A binder to this GrpB family protein from Staphylococcus must cover a mixed surface, where nonpolar side chains lie among amides and charged groups on helices, strands and loops. The chemical problem is to bury the nonpolar surface without stripping polar groups of water and leaving them unpaired.

The target sequence is: MTIKIESYNPNWCTQYQIEQSLLQSILGSALLEIHHIGSTSIPQLKAKPIIDILCVVSDIRLIDAFNQDMLNIGYNPLGEYGLSGRRFFVKTANSQNEHTHHLHIFDVHNQNQIIRHLAFRDYLREHPKDAKRYEELKERLACIHSQDRHAYTNGKSAFIKEIEQQAQRYFNLTY

The starting design, a helical minibinder of 64 residues, is: MRKEDRTMLKYAAERLGRPVDEIARAVMSSDRSFERLIASIAPNADPETLRVLRYVHHRYHREQ

A model of the two together, with the target as the first chain:
């Protein structure tokens, strides 16, 4: 599968809003908040066309009971997928198994993870030079690792950690 | 106040045992007043609760 970074598509906001309504209907009263996150939530930023969504729920232990309902709307449950306390789901296009949405679900009491994701988004929204640096890195990595998703993802890791640290300082989140 | 901030305010209020409106007023106050009010109403707040309060305070004033 070839990694392709696309120009910002204003329709990504609409795609998120459609999915927001669907997820609200499935999760009901368990869902406290839902947010568009990741690169497609940052205006003017080139990104893979995968809609990242963060859900805040009242009790993460309730979410596994929704796995069949999530499958019925195209979301494959992947459990914690390497991040303790998360529930991770991937929605794919039926014809080619292309990822279209990534869903990150956290318990409301896991505020550190919630803030980490939101502050990363909010920081880049407010710092266009850093958003441009991220875009240029992603373009270079997609060129170098066009057939290797794992290498592409690993290549972003140091920059993502740098931005997370800058966001912590900017939002006064450290002691 | 954004909708996403209300969940964070409710979380902080629950952990502090304080009314949500009191927490909201502290968050909406100036930087100097915010630090004084938080020291008064949350002198022993755990680090996660303080991060929540500071994040929401900064976001509120960034939007002003």
């Amino acid at each position: 599968m070839t990694i392709k970074i696309e120009s910002y598509n204003p329709n990504w906001c609409t795609q998120y809003q459609i999915e927001q309504s669907l997820l609200q209907s499935i999760l009901g009263s368990a869902l406290l908040e839902i947010h568009h996150i990741g690169s497609t939530s940052i205006p003017q930023l080139k990104a893979k066309p995968i809609i990242d969504i963060l859900c805040v729920v009242s009790d993460i232990r309730l979410i596994d009971a929704f796995n069949q309902d999530m499958l019925n709307i195209g979301y494959n449950p992947l459990g914690e997928y390497g991040l303790s306390g998360r529930r991770f789901f991937v929605k794919t296009a039926n014809s080619q198994n292309e990822h279209t949405h990534h869903l990150h679900i956290f318990d409301v009491h896991n505020q550190n993870q919630i803030i980490r994701h939101l502050a990363f988004r909010d920081y880049l929204r407010e710092h266009p030079k850093d958003a441009k640096r991220y875009e240029e890195l992603k373009e270079r990595l997609a060129c170098i690792h066009s057939q290797d998703r794992h290498a592409y993802t690993n290549g972003k890791s140091a920059f993502i950690k740098e931005i997370e640290q800058q966001a912590q300082r900017y939002f006064n989140l450290t002691y | 106040m954004r909708k996403e901030d209300r969940t964070m305010l409710k979380y902080a209020a629950e952990r502090l045992g304080r009314p949500v409106d009191e927490i909201a007023r502290a968050v909406m106050s100036s930087d100097r007043s915010f630090e004084r009010l938080i020291a008064s109403i949350a002198p022993n707040a755990d680090p996660e609760t303080l991060r929540v309060l500071r994040y929401v305070h900064h976001r509120y004033h960034r939007e002003q």

Structures and outcomes alike are computed rather than measured, so every effect on binding is a prediction. In each round, a script makes one or more swaps in the running best binder, and they are carried forward only if predicted binding improves.

Round 1 combines Y11→A, Y55→F and R59→A, and binding is expected to decrease relative to the starting design. On helix 1, Y11 rests against the target's H109 and Q111. On helix 4, Y55 lies among the target's I115, L118, A119, F171 and L173 and hydrogen-bonds to its D122, with which R59 forms a salt bridge. The swaps remove a ring and both groups that pair with D122. The variant cannot be placed reliably on the target, and no single swap can be blamed.

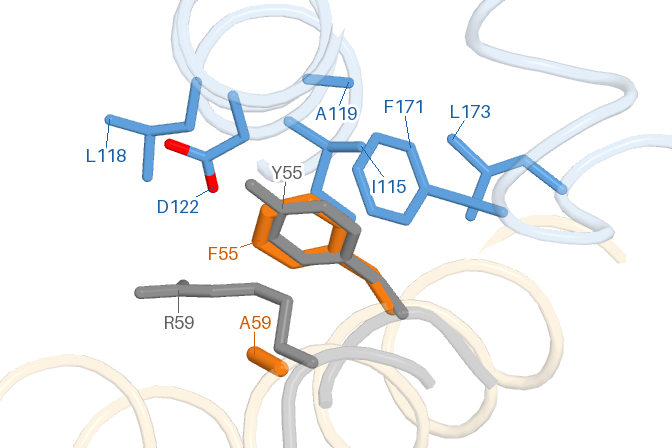
Y55→F and R59→A, with old side chains in gray, new ones in orange, and target residues including I115, D122 and F171 in blue. In every panel, a dashed line is a polar contact in that particular model; some don't hold up in repeat predictions, and the text doesn't count them.

In round 2, Y55→V alone likely loses on binding against the running best. No dependable bound arrangement emerges, but valine is presumably too short to fill the nonpolar pocket around the tyrosine ring, and it cannot hydrogen-bond to the target's D122.

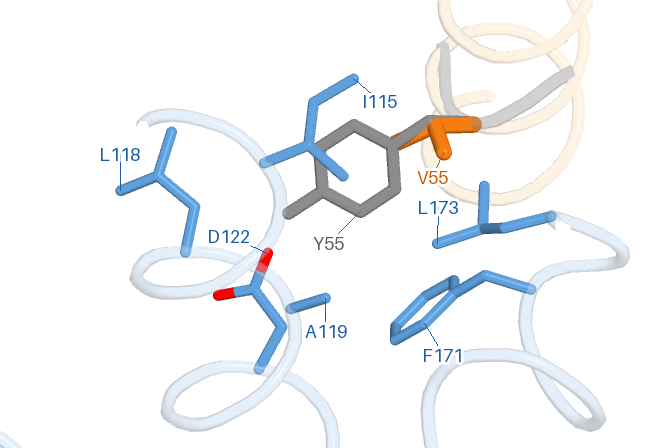
Y55→V, laid onto the earlier design's pose, among target residues I115, L118, A119, D122, F171 and L173.

Round 3 tests R59→K, which is predicted to preserve affinity. Lysine keeps the salt bridge to the target's D122 and, like arginine, sits near its positively charged R121. Elsewhere, binder H58 gains a backbone hydrogen bond while L50 and R54 lose some packing. Either cation seems to serve, and the starting design stays.

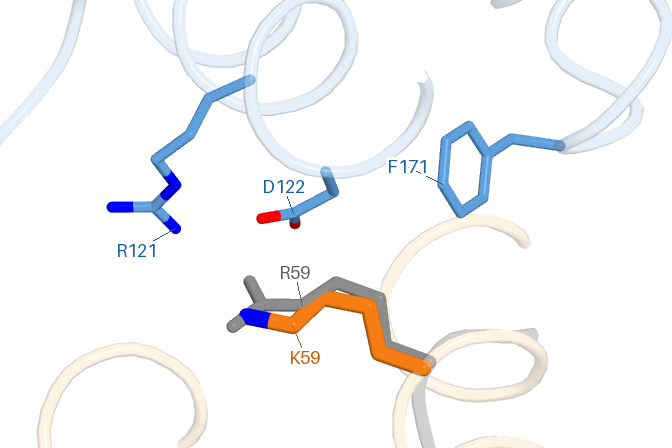
R59→K beside target residues R121, D122 and F171.

The binder of round 4, carrying K3→P, V52→L and H58→K, is predicted to underperform the running best. Originally, K3 only grazes the target's E33, V52 meets its Q111 and I115, and H58 lies against its Y170 and F171. Proline may disturb helix 1, leucine may crowd its site, and lysine lacks histidine's flat ring, but without a trustworthy model of the complex these remain possibilities.

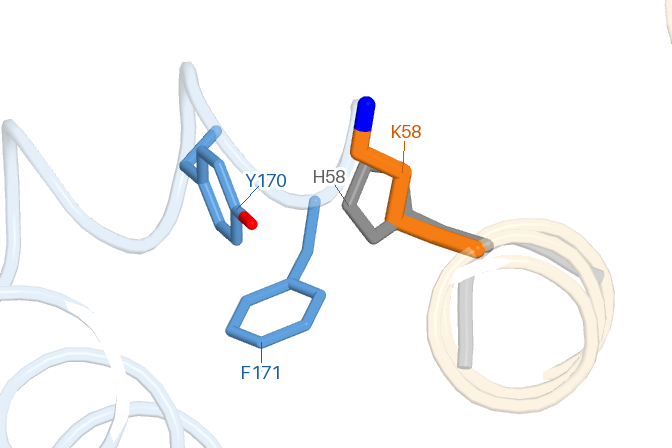
H58→K beside target residues Y170 and F171.

Introduced together in round 5, E4→D and R15→Q are a predicted improvement for binding. Both lie on helix 1. The shorter D4 still touches the target's H35 but now sits near its like-charged E33, while Q15 brushes its H109 where arginine had no lasting contact. These contacts do not explain the gain. Both swaps are carried forward.

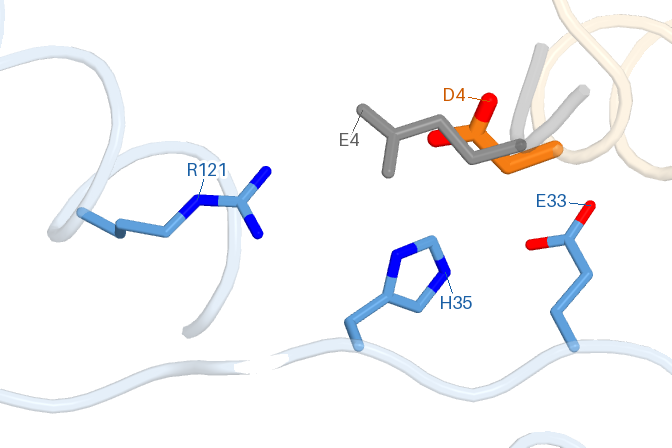
E4→D with target residues E33, H35 and R121.

With A39→S, E48→Q and R51→K in round 6, binding is expected to increase. On helix 4, Q48 keeps the hydrogen bonds to the backbone of the target's Q111 and N112 and adds others to its H109 backbone and N112 side chain, plausibly because an amide can donate as well as accept. K51 retains the bond to target N112, gives up one to the L173 backbone and gains packing against I115. Position 39, on helix 3, makes no stable contact either way. All three swaps are kept, with their shares unresolved.

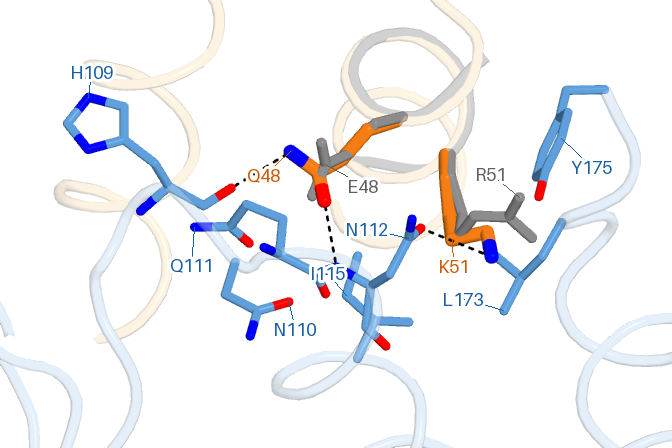
E48→Q and R51→K with target residues including H109, Q111, N112, I115 and L173.

In round 7, the set Y11→R, R54→M and Y55→S likely loses on binding by a wide margin. It removes the ring lying against the target's H109 and Q111, replaces the arginine touching its N172, and leaves a small polar residue where Y55 filled the pocket. The bound geometry is uncertain. An emptied pocket would agree with round 2, though the other swaps may contribute.

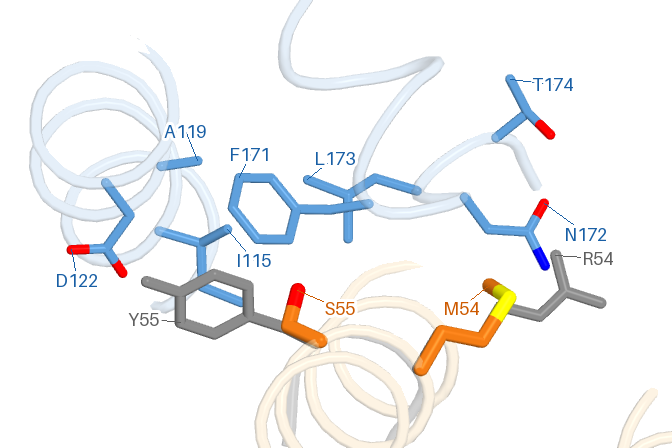
Y55→S and R54→M, laid onto the earlier design's pose, near target residues including I115, D122, F171 and N172.

The swap of round 8, R62→Q, is computed to leave affinity about the same. A salt bridge from helix 4 to the target's E126 gives way to a hydrogen bond with its Y170. One polar contact apparently compensates for the other, and the running best keeps R62.

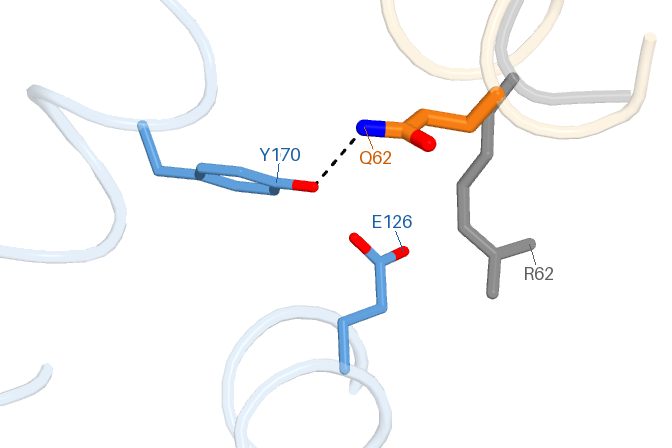
R62→Q with target residues E126 and Y170.

In round 9, the binder carrying R54→T is predicted to outperform the running best. Arginine touches only the target's N172, whereas threonine fits against N172, L173 and Y175 in that loop and hydrogen-bonds to Y175. Binder I38, on helix 3, also comes into contact with Y175. A compact side chain with a hydroxyl probably lets the loop settle closer. T54 is carried forward.

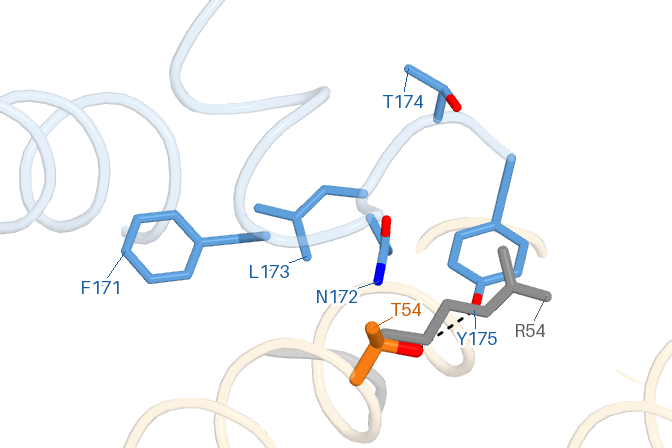
R54→T along target residues F171 to Y175.

Made together in round 10, I38→Y, K51→F and H58→L are a large predicted setback. Beforehand, I38 touches the target's Y175, K51 hydrogen-bonds to its N112 while lying along I115 and L173, and H58 bonds to the backbone of its F171. The variant has no reliable placement, but neither phenylalanine nor leucine can supply those side-chain hydrogen bonds, suggesting that nonpolar bulk is a poor substitute.

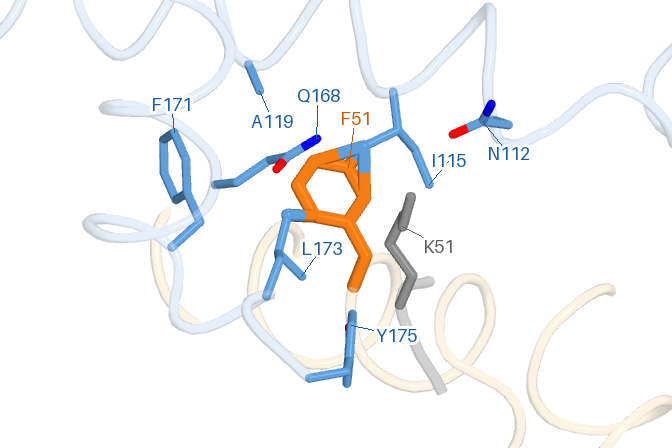
K51→F among target residues including N112, I115, L173 and Y175.

Once L50→V is made in round 11, binding is expected to decrease. Valine, on helix 4, still touches the target's Y175, but binder I38 and P47 both lose their contact with that residue. Leucine's longer reach may hold the tyrosine where all three can meet it, and L50 stays.

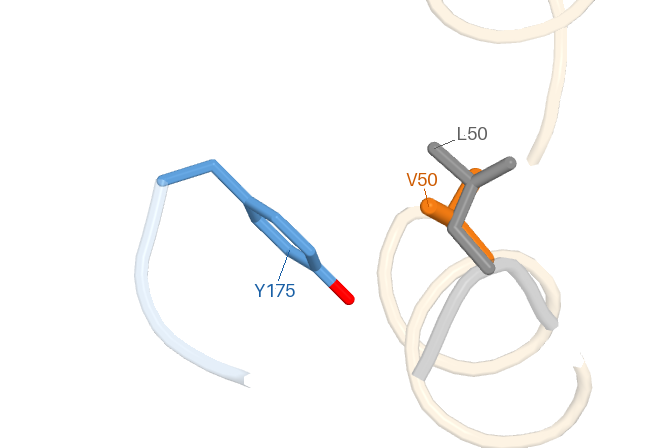
L50→V beside target residue Y175.

In round 12, the pair V52→I and T54→S likely loses heavily on binding. I52 meets the target's Q111 and I115, as valine does. S54 keeps the hydrogen bond to target Y175 and adds one to the N172 backbone, but no longer touches L173. One methyl group too many at 52 or one too few at 54 could matter, although such modest contact changes hardly explain so large a loss.

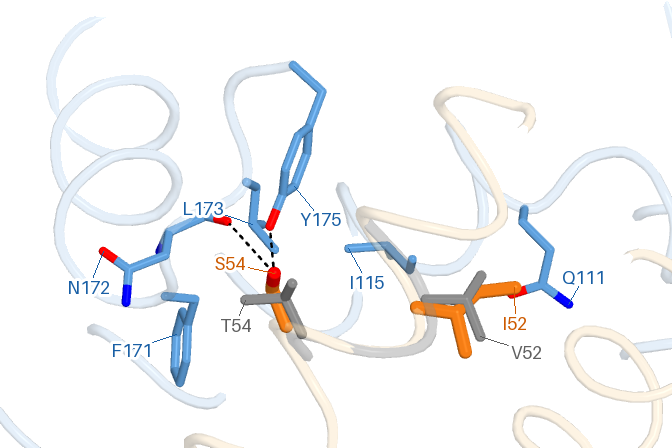
T54→S and V52→I with target residues including Q111, I115, N172, L173 and Y175.

Round 13 pairs Y55→W with R62→K, a combination predicted to enhance affinity. Tryptophan gives up tyrosine's hydrogen bonds to the target's D122 and L118 backbone, yet keeps all the nonpolar neighbors and now packs against D122. K62 preserves the salt bridge to target E126 but loses the bond to Y170. The larger ring may fill the pocket well enough to outweigh these losses, although neither swap is tested alone. Both enter the running best.

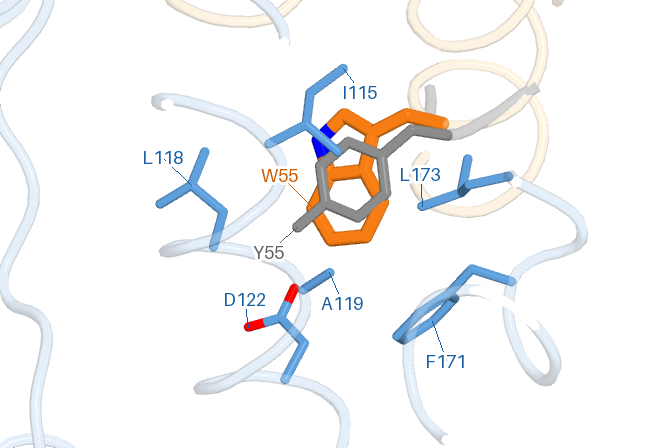
Y55→W among target residues I115, L118, A119, D122, F171 and L173.

Carrying T54→R, the binder of round 14 is predicted to underperform the running best. Arginine merely skims the target's F171, N172 and L173, and threonine's close fit and hydrogen bond to Y175 disappear. Gains elsewhere, including a salt bridge from binder R59 to target D122, seem insufficient to compensate. The result mirrors round 9.

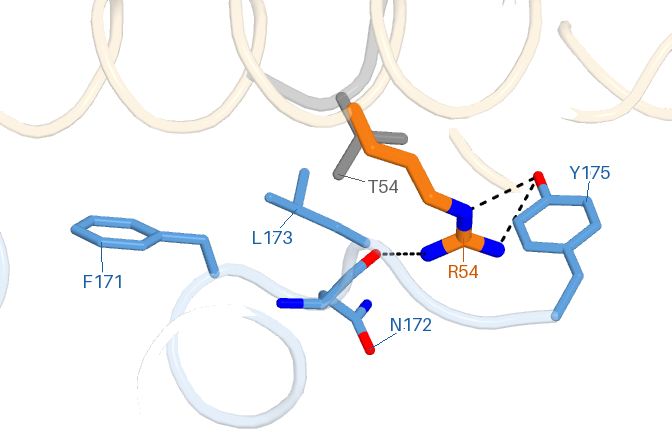
T54→R with target residues F171, N172, L173 and Y175.

In round 15, Y11→W, D31→S and T54→R amount to a predicted setback. W11 keeps tyrosine's contacts, reaches the target's V108 and hydrogen-bonds to its H109. Binder position 31, on helix 3, has no lasting contact either way. R54 touches target N172 and Y175 but lacks threonine's hydrogen bond and L173 contact. Given round 14, arginine is the likely liability, and the value of W11 remains open.

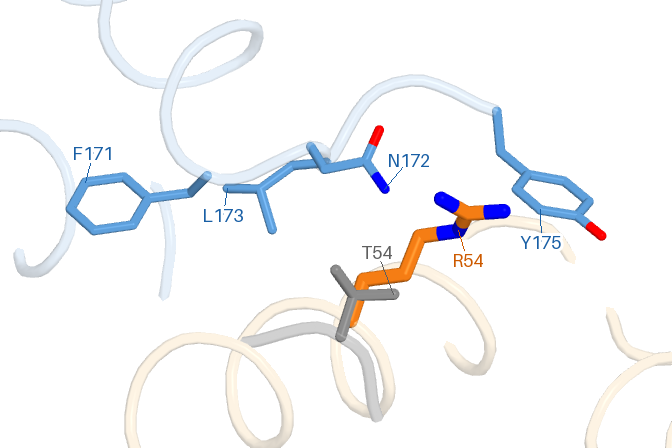
T54→R in the round 15 variant, beside target residues F171, N172, L173 and Y175.

With T7→I and T54→R in round 16, binding is expected to fall sharply. On helix 1, T7 touches the target's strand residues L32 and E33, whereas isoleucine meets only E33. R54 retains only target N172. Since the drop exceeds that for T54→R alone, isoleucine probably adds a cost, perhaps by placing a wholly nonpolar side chain beside a carboxylate.

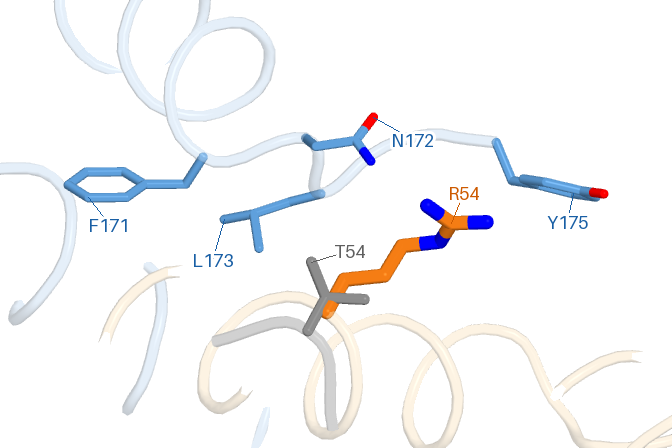
T54→R in the round 16 variant, near target residues F171, N172, L173 and Y175.

In round 17, the set M8→W, Q15→K and I38→P likely loses on binding against the running best. On helix 1, W8 turns methionine's glancing contacts into packing against the target's Q111, I114 and I115 and bonds to its V108 backbone. However, binder D4 and T7 lose packing against the target's strand residues, K15 no longer brushes its H109, and P38 leaves its Y175. The bulky ring may displace helix 1, or proline may distort helix 3, and the variant is set aside.

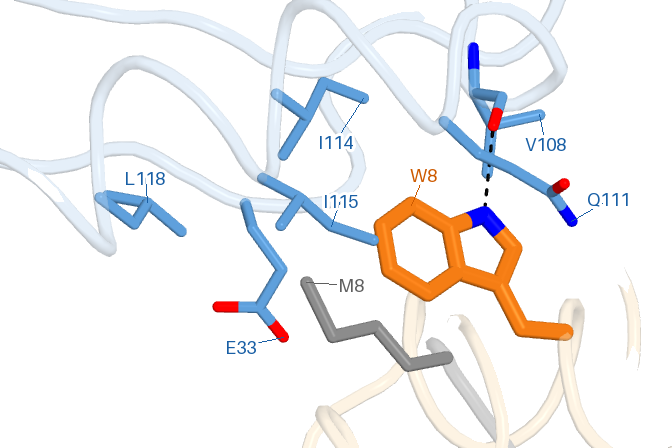
M8→W with target residues E33, V108, Q111, I114, I115 and L118.

The best design overall is that of round 13, which carries E4→D, R15→Q, A39→S, E48→Q, R51→K, R54→T, Y55→W and R62→K. It is predicted to bind far better than the start, and its interface is modeled with confidence.

Its sequence is: MRKDDRTMLKYAAEQLGRPVDEIARAVMSSDRSFERLISSIAPNADPQTLKVLTWVHHRYHKEQ

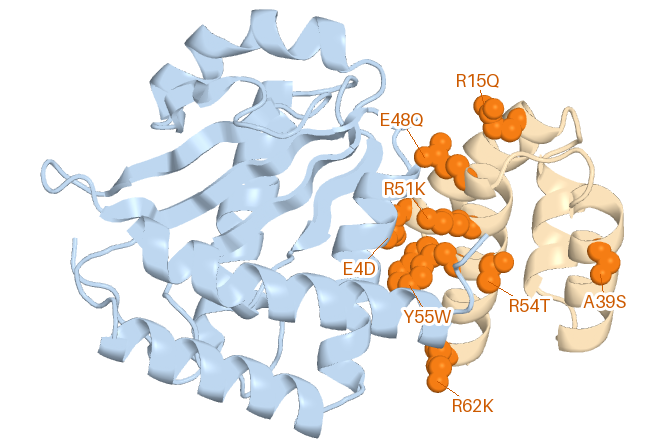
The whole final complex, with the target in pale blue, the binder in pale orange and side chains that differ from the start as orange spheres.

The predictions favor an interface carried by binder helix 4. At its center, position 55 calls for a large aromatic ring among the target's I115, L118, A119, F171 and L173, and a hydrogen bond from that ring appears dispensable. The clearest single-swap evidence also favors threonine over arginine at 54 and leucine over valine at 50, which join binder I38 and P47 around the target's Y175. On evidence from grouped swaps, an amide at 48 and lysine at 51 suit the region of target N112, alongside valine at 52 and histidine at 58. The polar edge is more tolerant, accepting arginine or lysine at 59 and either of these or glutamine at 62. Helix 1 adds support through D4, T7 and Y11.

The predictions disfavor a small residue at 55, arginine at 54 and a shortened side chain at 50. More tentatively, they argue against helical prolines, nonpolar replacements at 7, 51 and 58, and even small joint changes of shape at 52 and 54. Close fit to the target's pocket and neighboring loop appears to matter more than added hydrogen bonds.